The starting design is a nanobody that sits against a helix of a glutaredoxin domain-containing protein, its CDR3 loop reaching across to the neighbouring strands. All structures and binding outcomes described here come from computation, and none has been measured.

Target sequence: MTFQITVYSKSACPQCDSAKKLLQSRSLPFEEIKIDDEAERLAFYAKCGPSVRQMPQIFINNQRVGGLAGLQAALAQISQ

Starting nanobody: EVQLVESGGGLVQPGGSLTLSCAASGSISNFDVMAWYRQAPGKKRELVAGILSDGDTDYMDSVKGRFTISRDNAKNSVYLQMNSLRAEDTAVYYCTASIMLGILSPIRNYWGQGTLVTVSS

In silico complex, binder last:
């Protein structure tokens, strides 16, 4: 069973750093896509949903699990 | 291909007004975001204002209440009304348009060549 994980992030983002560290601590490989341009981030947020305005945004098997809290919840489900 | 053409820059006195216009032409007509950036001499380029296809807006703090961004989706155009201009608003202003065709797709970002705004006595 293989998890395909993508972390959308930006610079100067403590929650992005925490999400990456969490994945690394679980030995879960991921692709990081950093979006530092503000207009590009707005375009990305629009595709994620009308309430999405923060980084990180994490995708597991092409489905958005949300930010750091969503990742934590998703990983808790997998360990059970 | 996509081309962005800005117009409306010029020389204006402090307290004056200008309207910047930008039309996008080419194969893409449904941009997720249209925006204005500016770059003053010796400074990093900064986002001035952005507007989503649904009309939601975002402004840098120093221009709130003075600048208004709007867009005409049918004309694939974006506008920046600049009122109460100050010397620190002097910069080259760049129109941008960004689209993400689907989630997990690369973001495509297009830039105009810029229009100079000079605010001087």
């Amino acid at each position: 069973m293989t998890f395909q994980i993508t972390v959308y992030s930006k610079s100067a983002c403590p929650q992005c750093d925490s999400a990456k560290k969490l994945l690394q601590s679980r030995s879960l490989p991921f692709e990081e896509i950093k979006i530092d341009d503000e207009a590009e981030r707005l375009a990305f947020y629009a595709k994620c949903g009308p309430s999405v305005r923060q980084m990180p945004q994490i995708f597991i098997n092409n489905q958005r699990v949300g930010g750091l809290a969503g990742l934590q919840a998703a990983l808790a489900q997998i360990s059970q | 291909e996509v081309q962005l053409v800005e117009s409306g820059g010029g020389l204006v006195q402090p307290g004056g007004s200008l309207t910047l216009s930008c039309a996008a032409s080419g194969s893409i007509s449904n941009f997720d975001v249209m925006a204005w950036y500016r770059q003053a001499p010796g400074k990093k380029r900064e986002l001035v204002a952005g507007i989503l296809s649904d009309g939601d807006t975002d402004y840098m703090d120093s221009v709130k209440g003075r600048f208004t961004i709007s867009r005409d989706n049918a004309k694939n155009s974006v506008y920046l009304q600049m009122n109460s201009l100050r010397a620190e608003d002097t910069a080259v202003y760049y129109c941008t348009a960004s689209i993400m065709l689907g989630i997990l797709s690369p973001i495509r970002n297009y830039w105009g060549q810029g229009t100079l705004v000079t605010v001087s006595s």

Residues are numbered sequentially along each chain, without an antibody numbering scheme, and belong to the binder unless assigned to the target. In CDR1, Asp32 forms a salt bridge with target Lys47, and Val33 rests on target Leu42 and Ala43. In the framework, Tyr37 hydrogen-bonds to target Asp37 and the backbone of target Ala39, while Leu47 meets target Glu38.

In CDR3, Met100 and Ile103 cover target Phe44 and Lys47, and Leu104 lies on a patch formed by target Thr6, Tyr8, Phe59 and Asn62. Ile107 and Asn109 both touch target Glu40. This design is the first reference, and each step is compared with the reference, meaning the best design so far.

Step 1 makes the mutation Asn109→Ser, and predicted affinity rises. Serine keeps both the hydrogen bond and the packing that asparagine makes with target Glu40. A compact hydroxyl may serve that carboxylate with less strain, though the contacts themselves show no difference. Ser109 enters the reference.

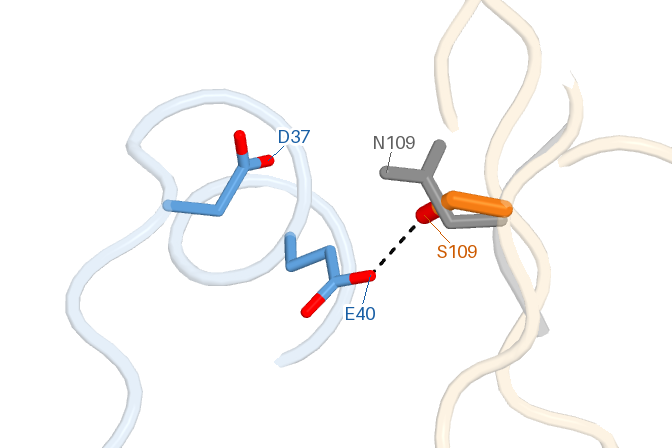
Asn109→Ser beside target Asp37 and Glu40, with the old side chain gray, the new one orange and the target's residues blue. In every panel, a dashed line is a polar contact in that particular model; the text counts only contacts that most of the models share.

Step 2 combines Val33→Glu, Ile107→Pro and Ser109→Thr, and is predicted to be very harmful. The variant has no reliable bound structure, so only the old contacts offer clues. Glutamate brings a charge to where valine meets nonpolar target Leu42 and Ala43, and proline may distort the loop where isoleucine lies against target Ile35 and Glu40. No single mutation can be blamed, and none is kept.

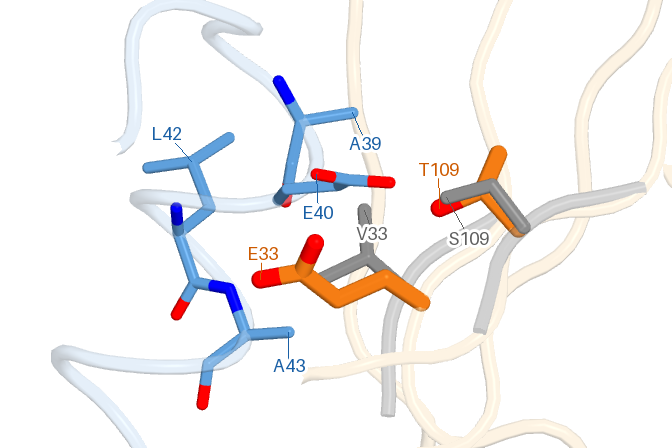
Val33→Glu and Ser109→Thr, laid onto the earlier design's pose, near target Ala39, Glu40, Leu42 and Ala43.

With Asp32→Leu, Leu101→His and Ile103→Leu in step 3, predicted affinity falls steeply. Again the binder cannot be placed with confidence. Leucine cannot replace the salt bridge from Asp32 to target Lys47, and moving the branch at position 103 may spoil the fit against target Phe44 and Phe59. Leu101 has little contact to lose. The reference stands.

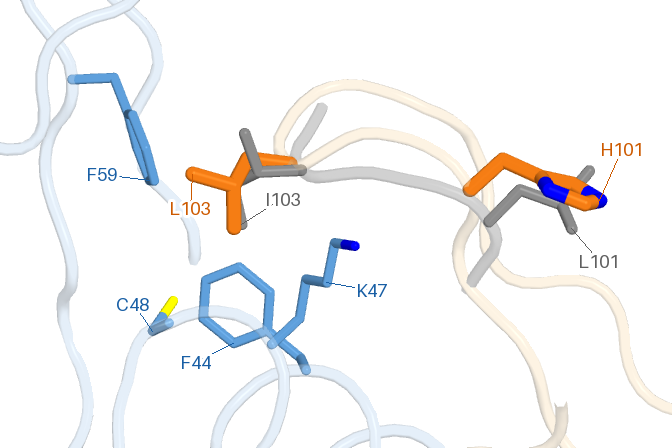
Ile103→Leu and Leu101→His with target Phe44, Lys47, Cys48 and Phe59.

Step 4, Asp54→Ser, is predicted to be harmless but brings no gain. Neither side chain at this CDR2 position makes lasting contact with the target, which probably explains why removing the charge matters so little. Asp54 stays.

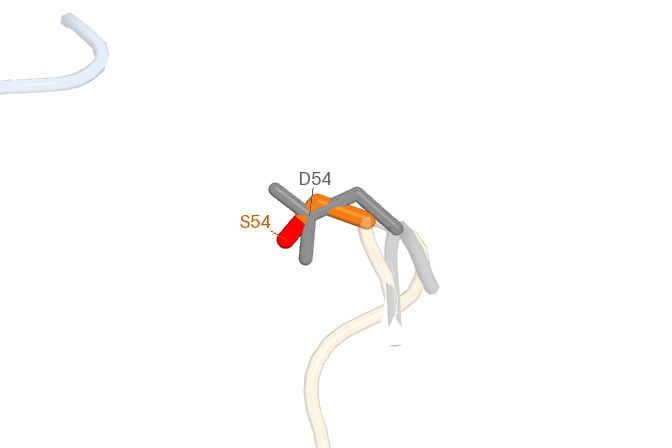
Asp54→Ser, with no target residue near enough to draw.

In step 5, Met100→Ile is predicted to diminish binding. The backbone hydrogen bond to target Lys47 survives, but the side chain gives up target Tyr8 and Phe44 for target Ala43, and Leu104 loses touch with target Thr6. Long, flexible methionine apparently reaches aromatic rings that a shorter, β-branched residue cannot. Met100 is retained.

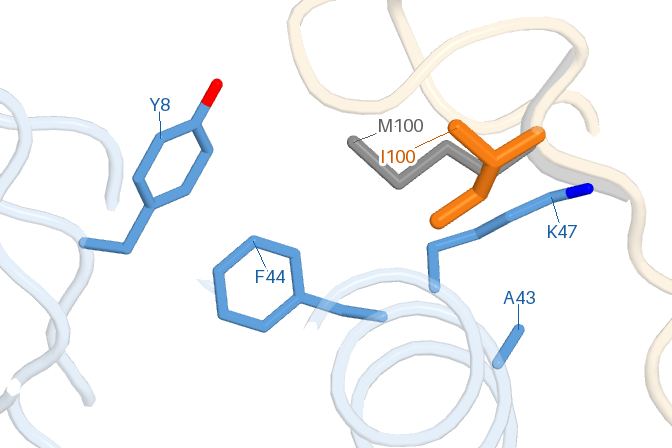
Met100→Ile among target Tyr8, Ala43, Phe44 and Lys47.

Step 6 introduces Phe31→Tyr, Ser98→Val and Leu104→Phe, which together are predicted to boost binding. Valine settles against target Ala39 and Glu40, which serine only grazes. Phenylalanine keeps leucine's contacts with target Tyr8, Phe59 and Asn62, though not Thr6. Position 31 stays off the interface, and Ser109 loses its packing against target Glu40.

Better filling beside the helix and an aromatic ring among aromatic neighbours are both plausible causes, but this step cannot separate them. All three mutations are carried forward.

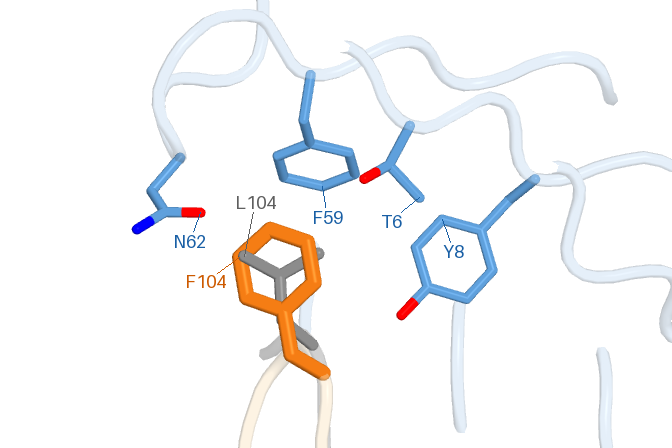
Leu104→Phe against target Thr6, Tyr8, Phe59 and Asn62.

Step 7 tries Ile99→Val, Ile103→Val and Phe104→Leu, leaving predicted affinity about level. Val103 holds target Lys47 and Phe59 but falls short of target Phe44 and Cys48. Meanwhile Leu104 regains target Thr6, Val98 picks up target Ala43, and position 99 has no steady partner. Small losses and gains may cancel, and the reference is unchanged.

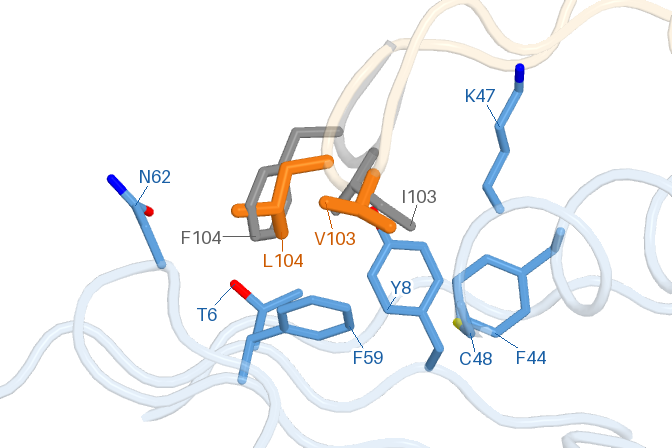
Phe104→Leu and Ile103→Val with target Tyr8, Phe44, Lys47, Phe59 and their neighbours.

Asp58→Lys, Val98→Asn and Ile107→Lys make up step 8, and predicted affinity falls sharply. Lys58 gains a salt bridge with target Glu38, but Asn98 loses valine's contact with target Glu40. Lys107 still lies along target Ile35 and Glu40, and target Tyr8 passes from Phe104 to Ile103. The cost of partly burying polar groups at positions 98 and 107 may outweigh the new ion pair. The set is discarded.

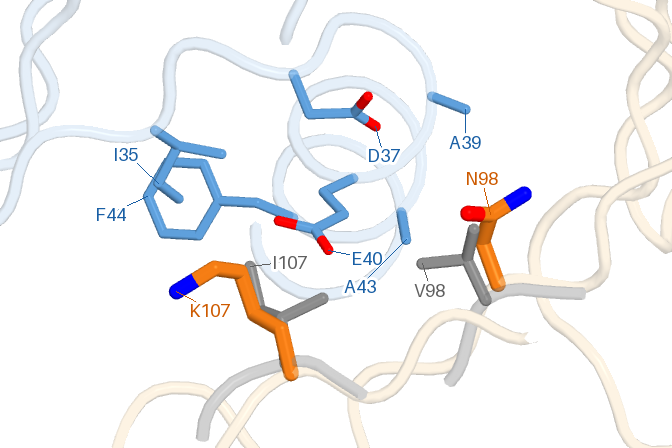
Val98→Asn and Ile107→Lys near target Ile35, Ala39, Glu40 and surrounding residues.

Step 9 changes only Val98→Ile, and is predicted to be harmful. Both residues touch target Ala39 and Glu40, so the contacts do not explain the loss. The space against the helix may simply be too tight for another carbon. Val98 remains.

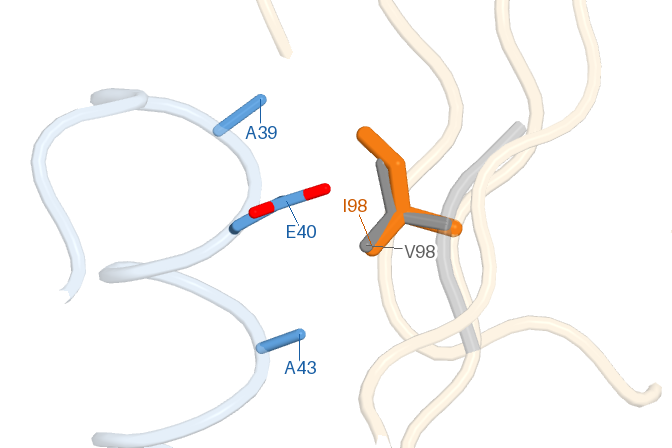
Val98→Ile facing target Ala39, Glu40 and Ala43.

In step 10, Asp58→Asn, Val98→Asp and Ser109→His lower predicted affinity. Asp98 places a negative charge close to target Asp37 and Glu40, where repulsion is likely. His109 touches the same acidic pair but lacks serine's hydrogen bond to target Glu40. Asn58 sits more firmly on target Leu42, apparently without making up the difference. Nothing is carried forward.

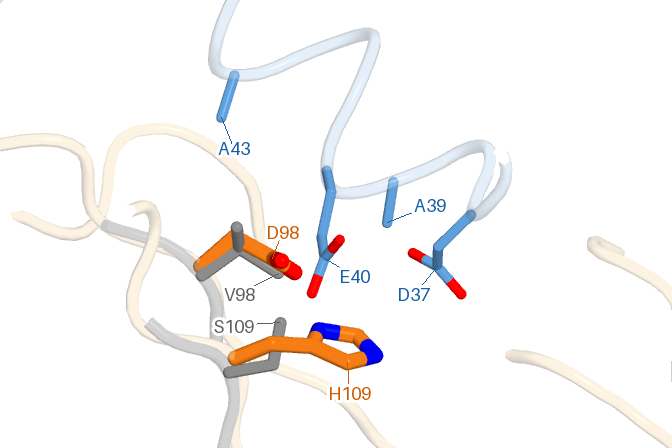
Val98→Asp and Ser109→His beside target Asp37, Ala39, Glu40 and Ala43.

Step 11 brings Asp58→Tyr, Met100→Val and Phe104→Met, a set predicted to diminish binding. Tyr58 hydrogen-bonds to target Glu38 and leans on target Leu42. However, Val100 loses target Phe44 and the backbone hydrogen bond to target Lys47, while Met104 trades target Asn62 for target Thr6. The resemblance to step 5 suggests that shortening position 100 contributes. The reference holds.

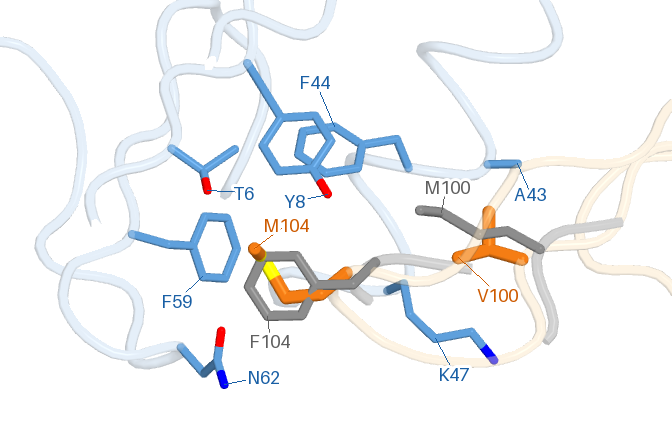
Phe104→Met and Met100→Val with target residues including Tyr8, Phe44, Lys47 and Phe59.

Val33→Trp, Asp56→Met and Phe104→Met, in step 12, are predicted to be severely harmful. No dependable pose emerges from which to read new contacts. Tryptophan is much larger than the valine that fits against target Leu42 and Ala43, so crowding at the helix is a reasonable guess. Asp56, by comparison, only brushes target Arg53. All three mutations are dropped.

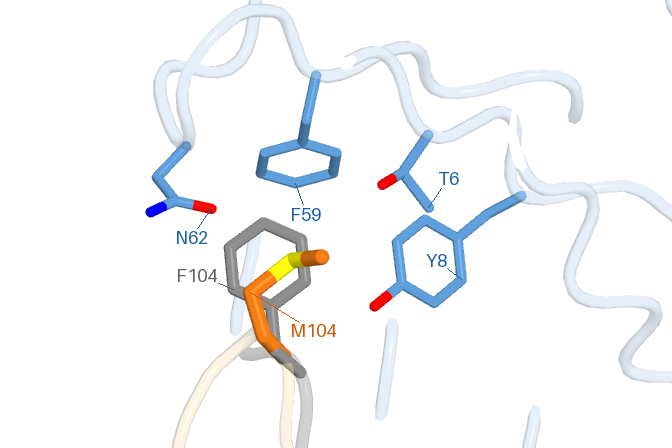
Phe104→Met with target Thr6, Tyr8, Phe59 and Asn62.

Step 13 makes Ala35→Met, Gly102→Trp and Phe104→Leu, and predicted affinity falls a long way. Met35 presses on target Ala39, which alanine scarcely reaches, and Tyr37 loses both its packing and its hydrogen bond there. Trp102 remains marginal, and Leu104 keeps phenylalanine's partners. Methionine may therefore be displacing Tyr37, making one contact at the expense of better ones. The variant is set aside.

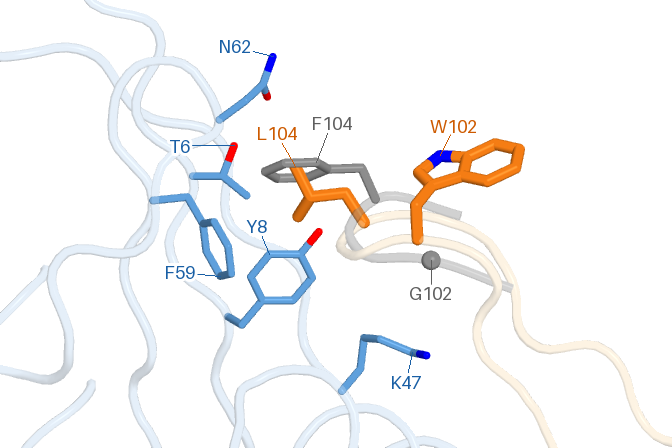
Phe104→Leu and Gly102→Trp near target Thr6, Tyr8, Lys47, Phe59 and Asn62.

In step 14, Asp58→Glu, Ile103→Thr and Ile107→Arg are predicted to weaken binding. Arg107 adds a salt bridge with target Glu40, and Glu58 meets target Leu42. Yet Thr103 lets go of target Phe44, Cys48 and Phe59, Met100 loses its backbone hydrogen bond, and Phe104 shifts from target Asn62 toward target Phe44 and Lys47. A small polar residue at 103 seems unable to keep the loop seated. The reference is kept.

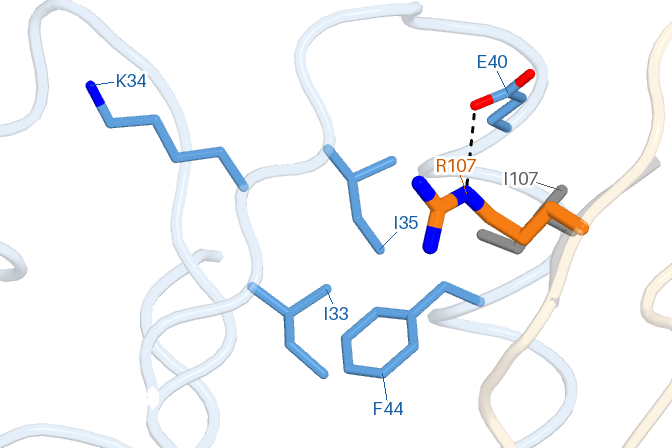
Ile107→Arg beside target Ile33, Lys34, Ile35, Glu40 and Phe44.

Step 15 joins Val33→Trp, Gly102→Asp and Phe104→Val, and is predicted to diminish binding greatly. As in step 12, a variant carrying Trp33 has no trustworthy pose, which strengthens the suspicion of crowding without isolating it. Valine at 104 would also offer less surface to target Tyr8 and Phe59. None of these is adopted.

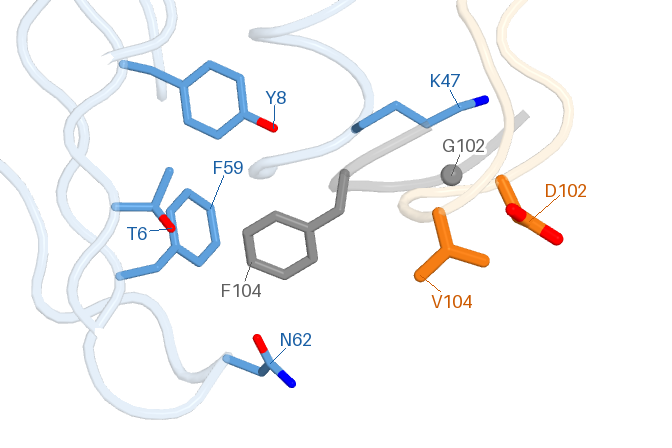
Phe104→Val and Gly102→Asp, laid onto the earlier design's pose, with target Thr6, Tyr8, Lys47, Phe59 and Asn62.

Step 16 combines Asp56→Gly, Asp58→Lys and Gly102→Ala, and is predicted to be helpful. Lys58 lies against target Leu42, which aspartate hardly reaches, though the salt bridge of step 8 does not appear. Gly56 gives up a faint contact with target Arg53, Ala102 only skims target Lys47 as glycine does, and Ile103 loses target Cys48.

The gain may come from lysine's long aliphatic stem, from less negative charge near an acidic stretch of the target, or from alanine stiffening the loop. All three mutations enter the reference. Their joint success also suggests that Lys58 is not the main problem in step 8.

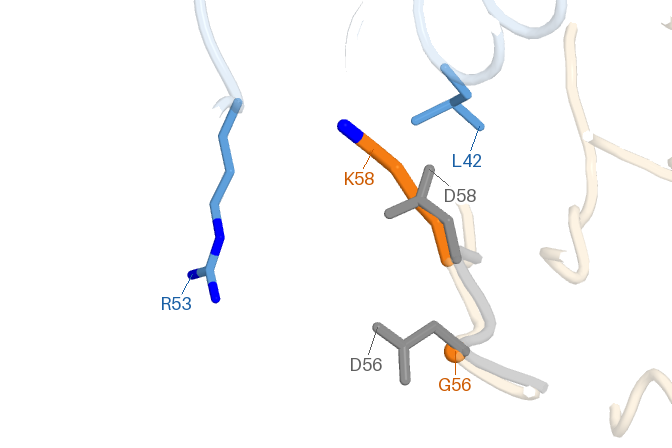
Asp58→Lys and Asp56→Gly near target Leu42 and Arg53.

With Asp54→Ser, Ile99→Val and Leu101→Ala in step 17, predicted affinity hardly moves. Positions 54 and 99 have no steady target partner before or after, and position 101 stays at the fringe of target Lys47. These side chains appear to contribute little to the interface, and the reference stays as it is.

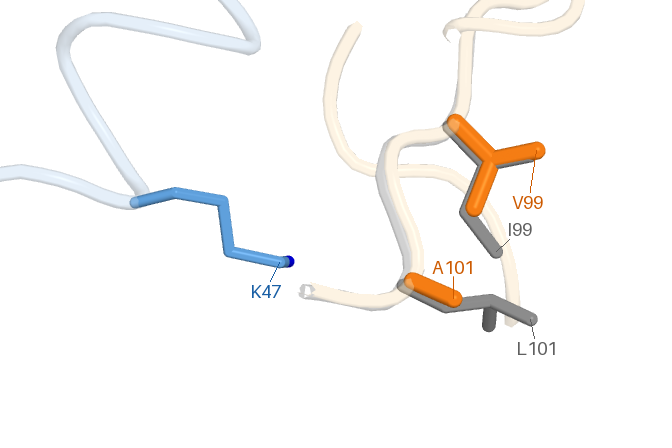
Leu101→Ala and Ile99→Val with target Lys47.

Step 18 introduces Lys58→Arg, Ala102→Lys and Phe104→Glu, and predicted affinity falls. In the current reference, Phe104 covers target Thr6, Tyr8, Phe59 and Asn62, and its backbone hydrogen-bonds to target Tyr8. Glu104 leaves this patch altogether, probably because a carboxylate prefers water, although Ile103 takes over the contacts with target Tyr8. Arg58 keeps target Leu42 but approaches the like charge of target Arg53, and Lys102 stays peripheral. The mutations are not kept.

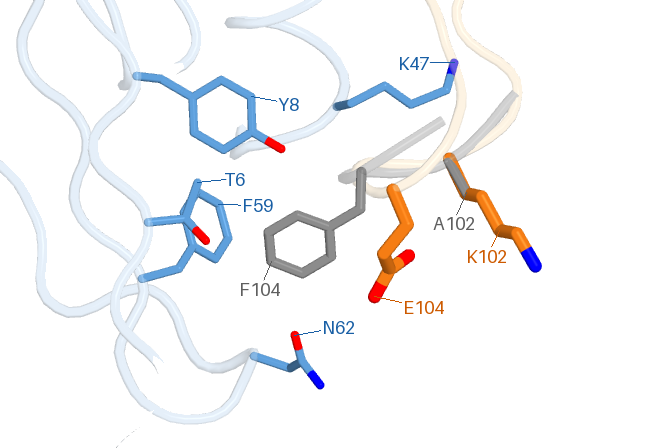
Phe104→Glu and Ala102→Lys with target Thr6, Tyr8, Lys47, Phe59 and Asn62.

In step 19, Lys58→Arg, Met100→Val and Phe104→Arg are predicted to be harmful. Arg58 forms a salt bridge with target Glu38, and Arg104 forms another with target Glu31 while hydrogen-bonding to target Thr6 and Asn62. But phenylalanine's packing against target Tyr8 and Phe59 is gone, and Val100 again misses target Phe44. The new polar bonds seem not to repay the lost hydrophobic contact, and the reference stands.

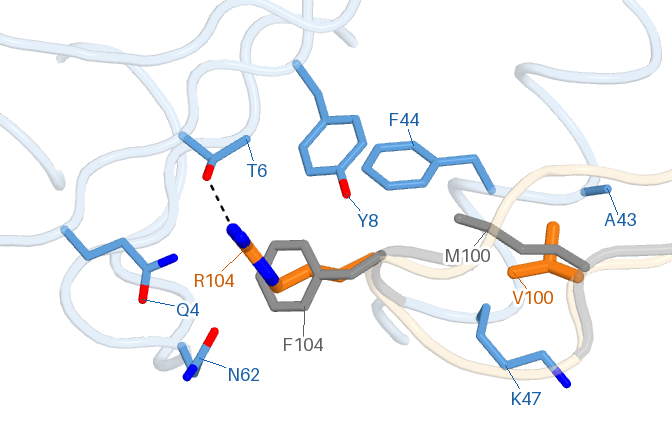
Phe104→Arg and Met100→Val with target residues including Thr6, Tyr8, Phe44, Lys47 and Asn62.

The best design overall is the reference from step 16, which is predicted to bind far better than the start and has a confidently modelled interface. It carries Phe31→Tyr, Asp56→Gly, Asp58→Lys, Ser98→Val, Gly102→Ala, Leu104→Phe and Asn109→Ser.

Final nanobody: EVQLVESGGGLVQPGGSLTLSCAASGSISNYDVMAWYRQAPGKKRELVAGILSDGGTKYMDSVKGRFTISRDNAKNSVYLQMNSLRAEDTAVYYCTAVIMLAIFSPIRSYWGQGTLVTVSS

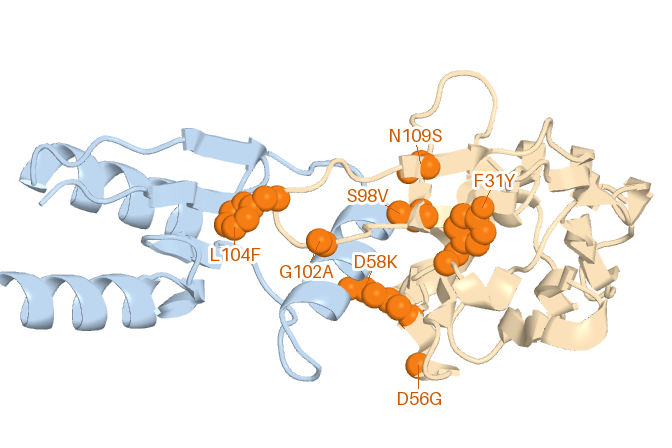
The whole final complex, with the target pale blue, the binder pale orange and the side chains that differ from the start as orange spheres.

Against this target, the predictions favor a hydrophobic CDR3 spread over target Tyr8, Phe44, Lys47 and Phe59. That means methionine at 100 for its reach, isoleucine at 103 and phenylalanine at 104, although Val103 with Leu104 does about as well in one combination. Around target Ala39 and Glu40, they favor valine at 98, where even isoleucine does worse, nonpolar isoleucine at 107, and a small hydrogen-bond donor, serine, at 109.

Along the rest of the helix, the favored design keeps Asp32 paired with target Lys47, compact residues at 33 and 35, Tyr37 with its hydrogen bonds intact, Leu47 against target Glu38 and Lys58 against target Leu42. Positions 54, 99 and 101 tolerate smaller side chains.

The predictions disfavor bulk at 33 or 35, charge at 33, 104 or 107, polar residues at 98 or 103, and β-branching at 100, though most of these lessons rest on mutations made in groups. Throughout, an added salt bridge fails to rescue predicted affinity when hydrophobic packing is given up elsewhere.